Target, the uncharacterized protein MT3158 from Mycobacterium tuberculosis: MVRETRVRVARVYEDIDPDDGQRVLVDRIWPHGIRKDDQRVGIWCKDVAPSKELREWYHHQPERFDEFASRYQEELHDSAALAELRKLTGRSVVTPVTATRHVARSHAAVLAQLLNGR

Starting nanobody, numbered sequentially along its chain: EVQLLESGGGEVQPGGSLRLSCAASGFTFSRAFMSWYRQAPGKQREWVSYISGGGLTNYAESVKGRFTISRDNAKNTLYLQMSSLRAEDTAVYYCAKWGFVDRGSTVDVVIDVWGQGTLVTVKP

The predicted pose of the binder on its target:
Amino acid sequence: MVRETRVRVARVYEDIDPDDGQRVLVDRIWPHGIRKDDQRVGIWCKDVAPSKELREWYHHQPERFDEFASRYQEELHDSAALAELRKLTGRSVVTPVTATRHVARSHAAVLAQLLNGR
Amino acid sequence: EVQLLESGGGEVQPGGSLRLSCAASGFTFSRAFMSWYRQAPGKQREWVSYISGGGLTNYAESVKGRFTISRDNAKNTLYLQMSSLRAEDTAVYYCAKWGFVDRGSTVDVVIDVWGQGTLVTVKP
């Protein structure tokens, strides 16, 4: 029986889970209501976030998620920021976190797939 | 129902090449995150490569530079082109489909479907 490989993605405001390993904030803008020393953030990797243009086009419209994911992956082609996150996965589980309310339809969900290739 | 069916396995000489195929049905293949795994006799199943819906790829270090993952969305088919094959590449090769489990404020990323496997044997 092959066990499901599982990587968690969470809102940054969720309590730290012992299995999170390295939490990484993947938003461009620092989350409202989070102090700079809040341990729930872990590492801030703002350069992996979608472009301003793409984020504004998406405007949290869930019907656009498939096209958003496709365009975001185009932006990630040859991304140095994504490459840095992949290096972290060689050392520990990496849990992307985001302030976005709809986690399953967010850039963080897209990143989790790209990072869990183990 | 979601189905994955591998083919293209067989016997090959060291240094040879082989292309595996995985025919997919029952889901929107063009958007799916897909991967190859392999299991050698007496060993645990290990990851080989993945390809995202947008064509981003990654490879296990042991196959990097020798194997190429690709997809043909018009044919709903995933491929693994294997070159410079070695005895240690002998294994049953599986394709796998990834999915999400949406829990609201959290999401789990999981493999939700495996194929049956196709055997690759690299002769001594």

All structures and binding effects described here were computed, not measured.

## Trial 1: Positions 31 and 109

Mutating arginine 31 to threonine and valine 109 to threonine had a roughly neutral predicted effect. In CDR1, Thr31 still touched the target's Asp66 but lost the salt bridge. In CDR3, Thr109, similar in shape to valine, kept its packing on the target's Ala112 and Gln113 and added hydrogen bonds to Asn116 and the Val7 backbone. Loss and gain may have cancelled, and the starting design remained the parent sequence.

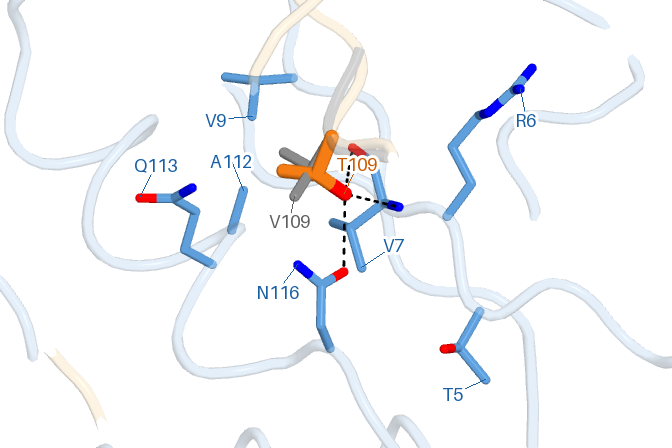
Valine 109 to threonine near the target's Val7, Ala112, Gln113 and Asn116, with the old side chain gray, the new one orange and target residues blue. These views use one predicted model apiece and draw its polar contacts as dashes; some don't hold up in repeat predictions, and the text doesn't count them.

## Trial 2: Position 58

Asparagine 58 to aspartate left the nanobody about as likely to bind, by the model. This CDR2 residue exchanged packing against the target's Arg86 for a salt bridge with Arg118. A negative charge suits these arginines, but exposed salt bridges often add little, and the parent sequence stood.

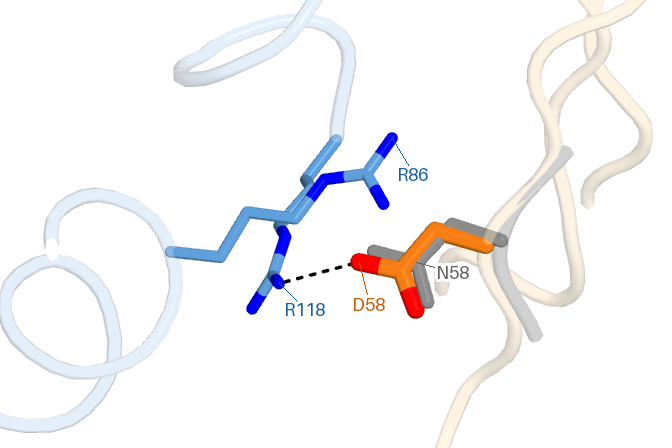
Asparagine 58 to aspartate, with the target's Arg86 and Arg118.

## Trial 3: Positions 58 and 100

Combining asparagine 58 to aspartate with phenylalanine 100 to isoleucine gave a slightly positive predicted effect, and both mutations entered the parent sequence. Asp58 again paired with the target's Arg118. In CDR3, Ile100 stayed against the target's Gln113 but touched Ala104 instead of Ala109. Since Asp58 alone had been neutral, the gain probably came from a better fit of the smaller isoleucine, at least in this combination.

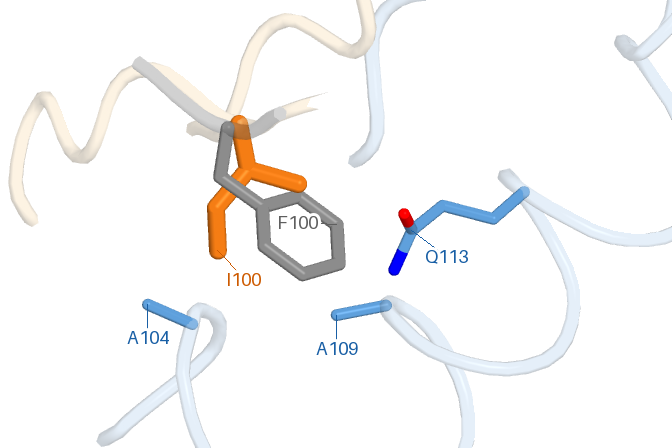
Phenylalanine 100 to isoleucine among the target's Ala104, Ala109 and Gln113.

## Trial 4: Position 105

With serine 105 mutated to glycine, the model found the nanobody less likely to bind. The backbone hydrogen bond to the target's Arg11 survived, but the hydrogen bond to Glu14 and the packing against both residues disappeared. Backbone pairing alone was apparently not enough here, and glycine may also have loosened CDR3.

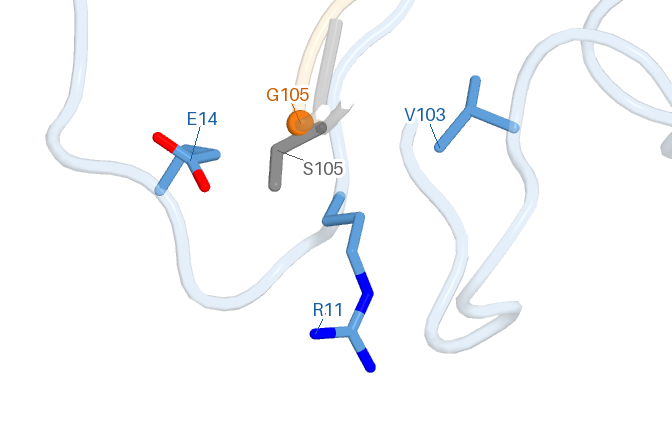
Serine 105 to glycine beside the target's Arg11 and Glu14.

## Trial 5: Position 109

The predicted effect of valine 109 to tryptophan was strongly negative. Valine had nestled among the target's Val7, Ala112 and Gln113. Tryptophan kept the backbone pairing with Val7 and added a hydrogen bond to the backbone of the target's Ala109, but lost Ala112. Its ring was probably too large for the space between the target's N-terminal segment and its last helix.

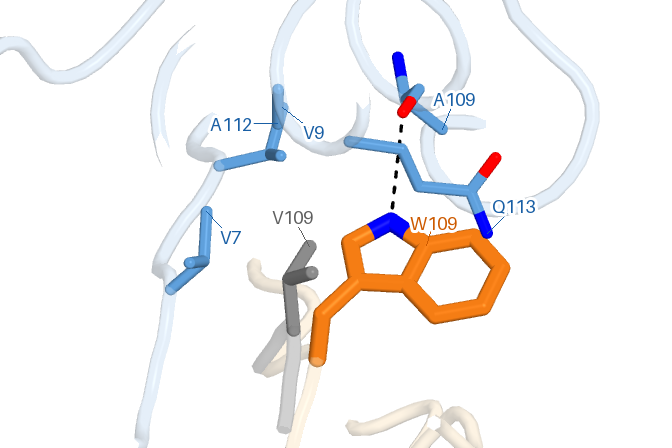
Valine 109 to tryptophan among the target's Val7, Ala109, Ala112 and Gln113.

## Trial 6: Position 31

Arginine 31 to glycine made binding less likely, by the model. Arginine had both packed against the target's Asp66 and formed a salt bridge with it, whereas glycine made no stable contact. This suggested that a long, positive side chain gave CDR1 a useful hold on the acidic residue.

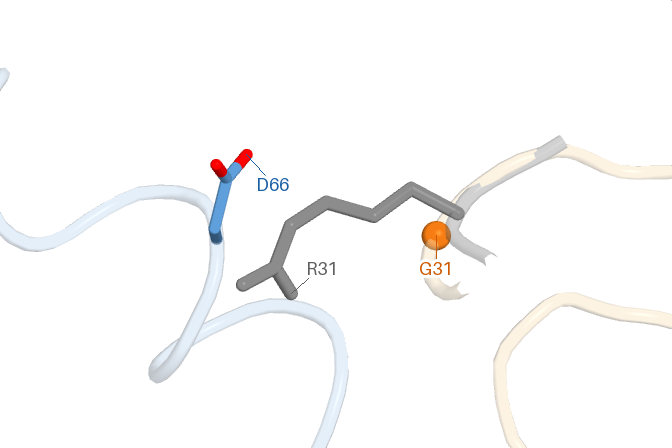
Arginine 31 to glycine opposite the target's Asp66.

## Trial 7: Positions 50, 109 and 110

Tyrosine 50 to aspartate, valine 109 to tryptophan and valine 110 to glutamine together had a large negative predicted effect. The model could not place this nanobody reliably, so its contacts were unknown. In the parent sequence, Tyr50 had hydrogen-bonded to the target's Arg86 and Leu114 backbone, while the binder's Val110 was peripheral. Trp109 had already been harmful alone, so the other mutations could not be judged.

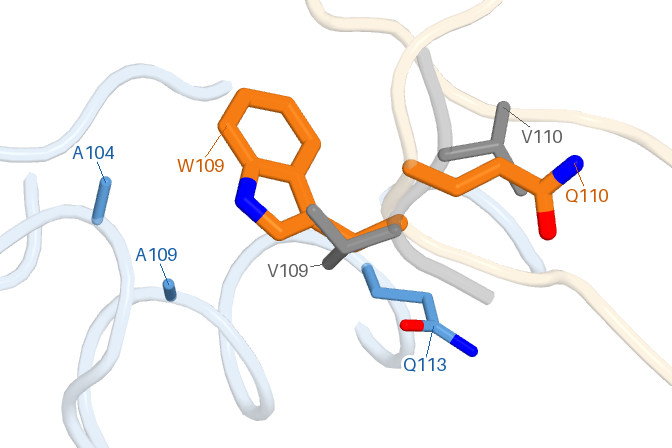
Valine 109 to tryptophan and valine 110 to glutamine, with the old binder overlaid on the new pose near the target's Ala104, Ala109 and Gln113.

## Trial 8: Positions 33 and 53

A variant carrying phenylalanine 33 to valine and glycine 53 to serine was predicted to be less likely to bind. Phe33 had covered the target's Gln113 and Leu114, but valine reached only Gln113. Ser53 gained hydrogen bonds to the target's Gln73. The lost aromatic packing may have outweighed them, though this trial did not separate the mutations.

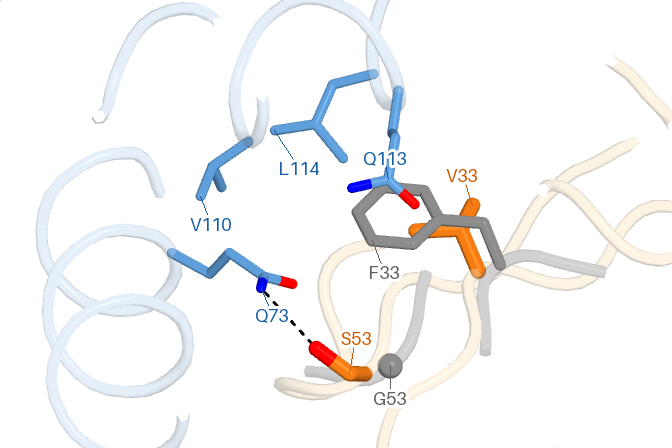
Phenylalanine 33 to valine and glycine 53 to serine, with the target's Gln73, Gln113 and Leu114.

## Trial 9: Positions 108 and 109

Aspartate 108 to glutamate with valine 109 to tryptophan made the nanobody far less likely to bind, by the model. Glu108 preserved the salt bridge to the target's Arg6. Trp109 retained valine's partners this time, but the binder's Phe33 and Trp47 lost the target's Leu114 and Gly117, respectively. Accommodating the large ring may have disturbed the neighboring interface.

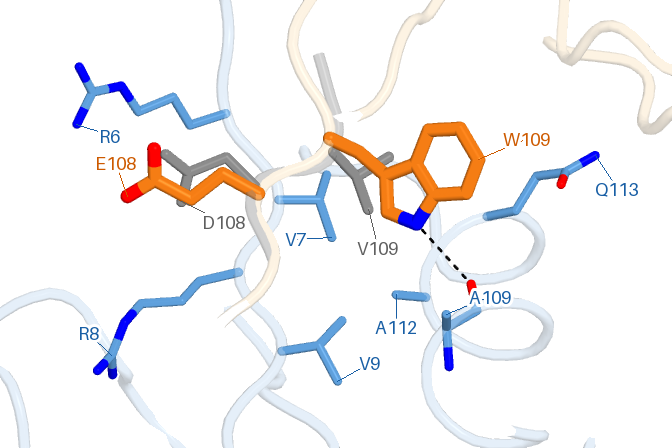
Aspartate 108 to glutamate and valine 109 to tryptophan near the target's Arg6, Val7, Ala112 and Gln113.

## Trial 10: Positions 33 and 52

For phenylalanine 33 to asparagine plus serine 52 to asparagine, the predicted effect was strongly negative. Asn33 replaced packing on the target's Gln113 and Leu114 with a hydrogen bond to Gln113. Asn52 still bonded to the target's Gln73, but the binder's Tyr50 and Gly54 lost their hydrogen bonds. A small amide was plausibly a poor substitute for a hydrophobic ring, although Asn52 may also have displaced CDR2.

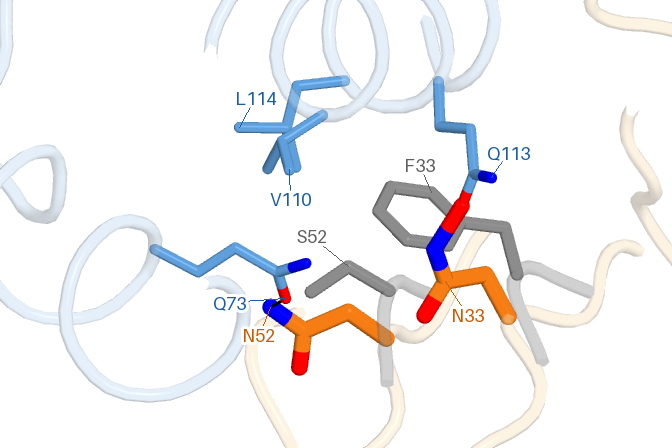
Phenylalanine 33 to asparagine and serine 52 to asparagine, facing the target's Gln73, Gln113 and Leu114.

## Trial 11: Positions 31 and 106

The model rated binding less likely after arginine 31 to threonine and threonine 106 to asparagine. Thr31 again gave up the salt bridge to the target's Asp66, while Asn106 kept the target's Ala10 but lost Arg8. Either loss could have mattered, and unlike in trial 1, the partner mutation made no new hydrogen bond of its own.

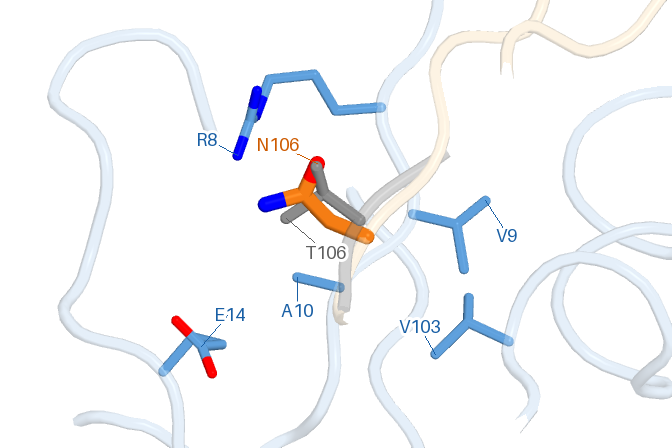
Threonine 106 to asparagine beside the target's Arg8 and Ala10.

## Trial 12: Position 105

Serine 105 to asparagine had a slightly positive predicted effect and joined the parent sequence. Like serine, asparagine paired with the backbone of the target's Arg11, hydrogen-bonded to Glu14 and lay against both. These unchanged contacts did not explain the gain, but together with the glycine result they suggested that a hydrogen-bond donor facing Glu14 was useful.

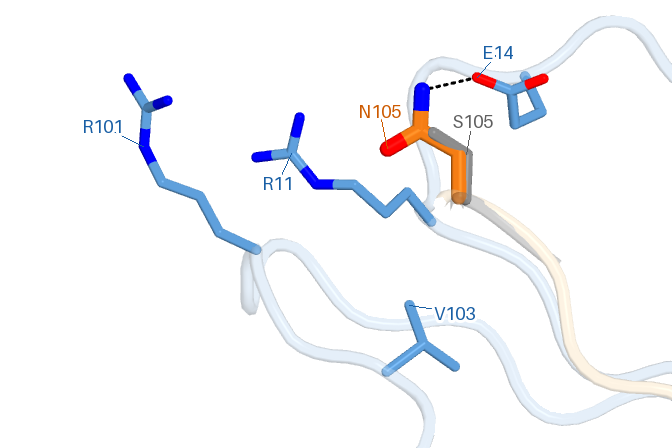
Serine 105 to asparagine, with the target's Arg11, Glu14, Arg101 and Val103.

## Trial 13: Position 54

Changing glycine 54 to serine made little predicted difference, and the mutation was not kept. Serine retained the backbone hydrogen bond to the target's Gln73 and added a side-chain bond and packing there. These may merely have repaid the cost of taking the hydroxyl out of water.

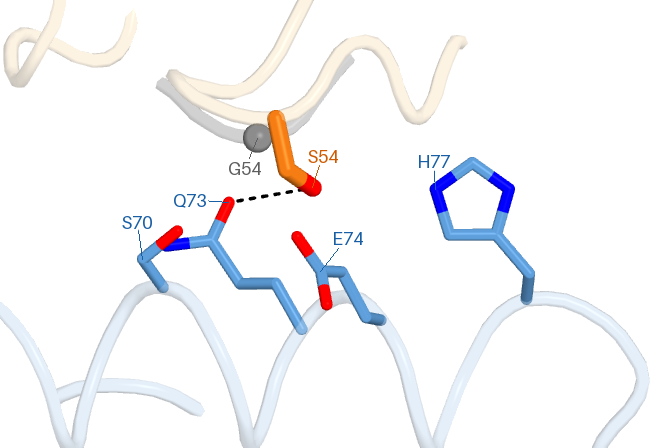
Glycine 54 to serine near the target's Ser70, Gln73, Glu74 and His77.

## Trial 14: Position 98

Tryptophan 98 to isoleucine made the nanobody more likely to bind, by the model, and was carried forward. At the base of CDR3, tryptophan had leaned on the target's Arg6, Asn116 and Gly117. Isoleucine kept Asn116 and picked up Gln113, while the binder's Asp108 gained a hydrogen bond to the target's Thr5. A compact hydrophobic side chain may have let the loop settle better against the end of the helix.

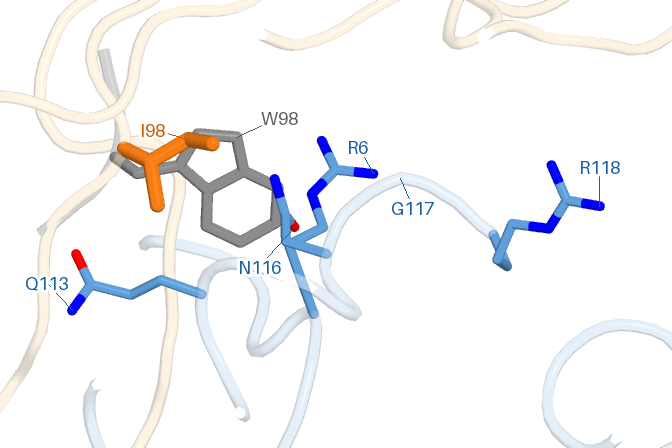
Tryptophan 98 to isoleucine among the target's Arg6, Gln113, Asn116 and Gly117.

## Trial 15: Position 104

The predicted effect of glycine 104 to isoleucine was about neutral, leaving the parent sequence unchanged. Both residues only grazed the target's Arg101 and Val103, so the added hydrophobic bulk apparently found no surface to bury itself against.

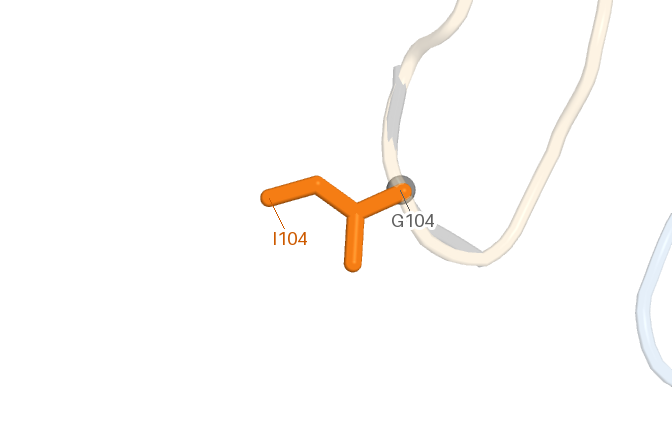
Glycine 104 to isoleucine, with no target residue near enough to be drawn.

## Trial 16: Positions 53 and 109

With glycine 53 to aspartate and valine 109 to tryptophan, binding became far less likely, by the model. No dependable arrangement of the complex emerged. Gly53 had only brushed the target's Gln73, whereas Val109 had been enclosed by the target's Val7, Ala112, Gln113 and Asn116. Crowding by tryptophan was again the likely cause, and the role of Asp53 remained unknown.

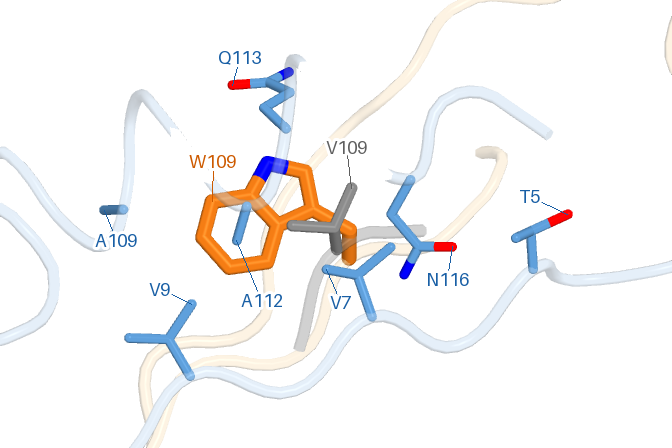
Valine 109 to tryptophan, shown with the target's Val7, Ala112, Gln113 and Asn116.

## Trial 17: Position 33

On its own, phenylalanine 33 to valine had a negative predicted effect. The ring had spanned the target's Gln73, Gln113 and Leu114, while valine scarcely reached the latter two. This supported the reading of trial 8: hydrophobic character seemed insufficient here without the reach of the ring.

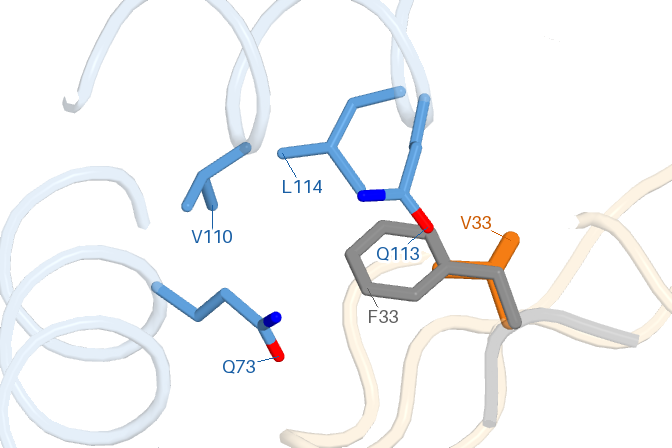
Phenylalanine 33 to valine opposite the target's Gln73, Gln113 and Leu114.

## Trial 18: Positions 50, 106 and 108

Tyrosine 50 to arginine, threonine 106 to valine and aspartate 108 to glutamine made the nanobody slightly more likely to bind, by the model, and all three were kept. Arg50 preserved the packing and hydrogen bond with the target's Leu114, but replaced a hydrogen bond to Arg86 with a close approach of like charges. Val106 touched the target's Arg8 instead of Ala10. Gln108 rested against the target's Glu4 and bonded to the backbone of Thr5 and Val7, and the binder's Arg103 gained a salt bridge to that glutamate. A better fit along the target's N-terminal segment may have offset the repulsion, but no mutation could be credited individually.

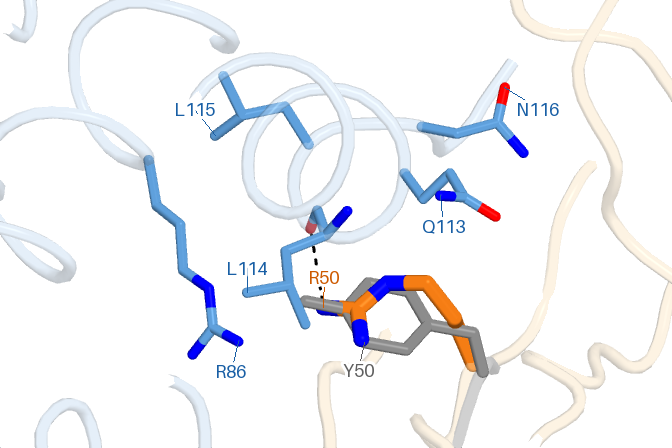
Tyrosine 50 to arginine beside the target's Arg86 and Leu114.

## What the target wants from a binder

The design from trial 18 ranked best overall and was far more likely to bind than the starting nanobody, by the model. It carried Arg50, Asp58, Ile98, Ile100, Asn105, Val106 and Gln108, and its interface was predicted with confidence.

Final sequence: EVQLLESGGGEVQPGGSLRLSCAASGFTFSRAFMSWYRQAPGKQREWVSRISGGGLTDYAESVKGRFTISRDNAKNTLYLQMSSLRAEDTAVYYCAKIGIVDRGNVVQVVIDVWGQGTLVTVKP

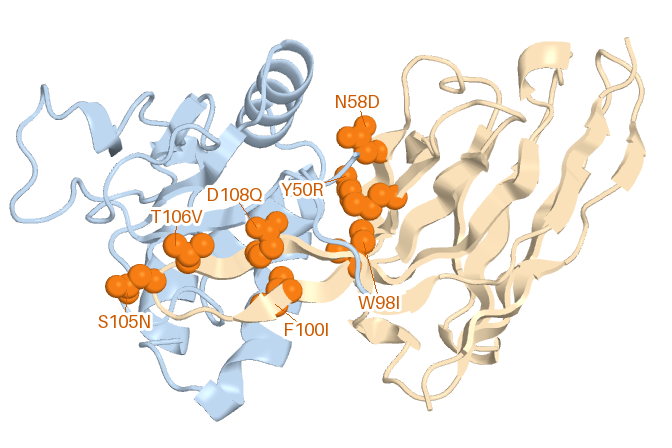
The final complex, with the target pale blue, the binder pale orange and side chains that differ from the start as orange spheres.

The predictions favored a CDR3 that paired its backbone with the target's segment from Arg3 to Arg11, through binder positions 105, 107, 109 and 111. Position 109 called for a small branched side chain, valine or possibly threonine, and position 105 for a hydrogen-bond donor facing the target's Glu14. Isoleucine was preferred to the original aromatic residues at 98 and, less certainly, at 100, both against the target's Gln113.

Outside CDR3, the predictions favored phenylalanine at 33 to cover the target's Gln113 and Leu114, and arginine at 31 to pair with its Asp66. CDR2 held the target's Gln73 through Ser52 and the backbone of Gly53 and Gly54, with Leu56 packed alongside. Asp58, neutral alone, ended up paired with the target's Arg86. Arg50, Val106 and Gln108 were supported only as a set.

The clearest thing to avoid, by the model, was tryptophan at 109, followed by smaller side chains at 33 and glycine at 31 or 105. Adding side chains at 54 or 104 brought no predicted benefit.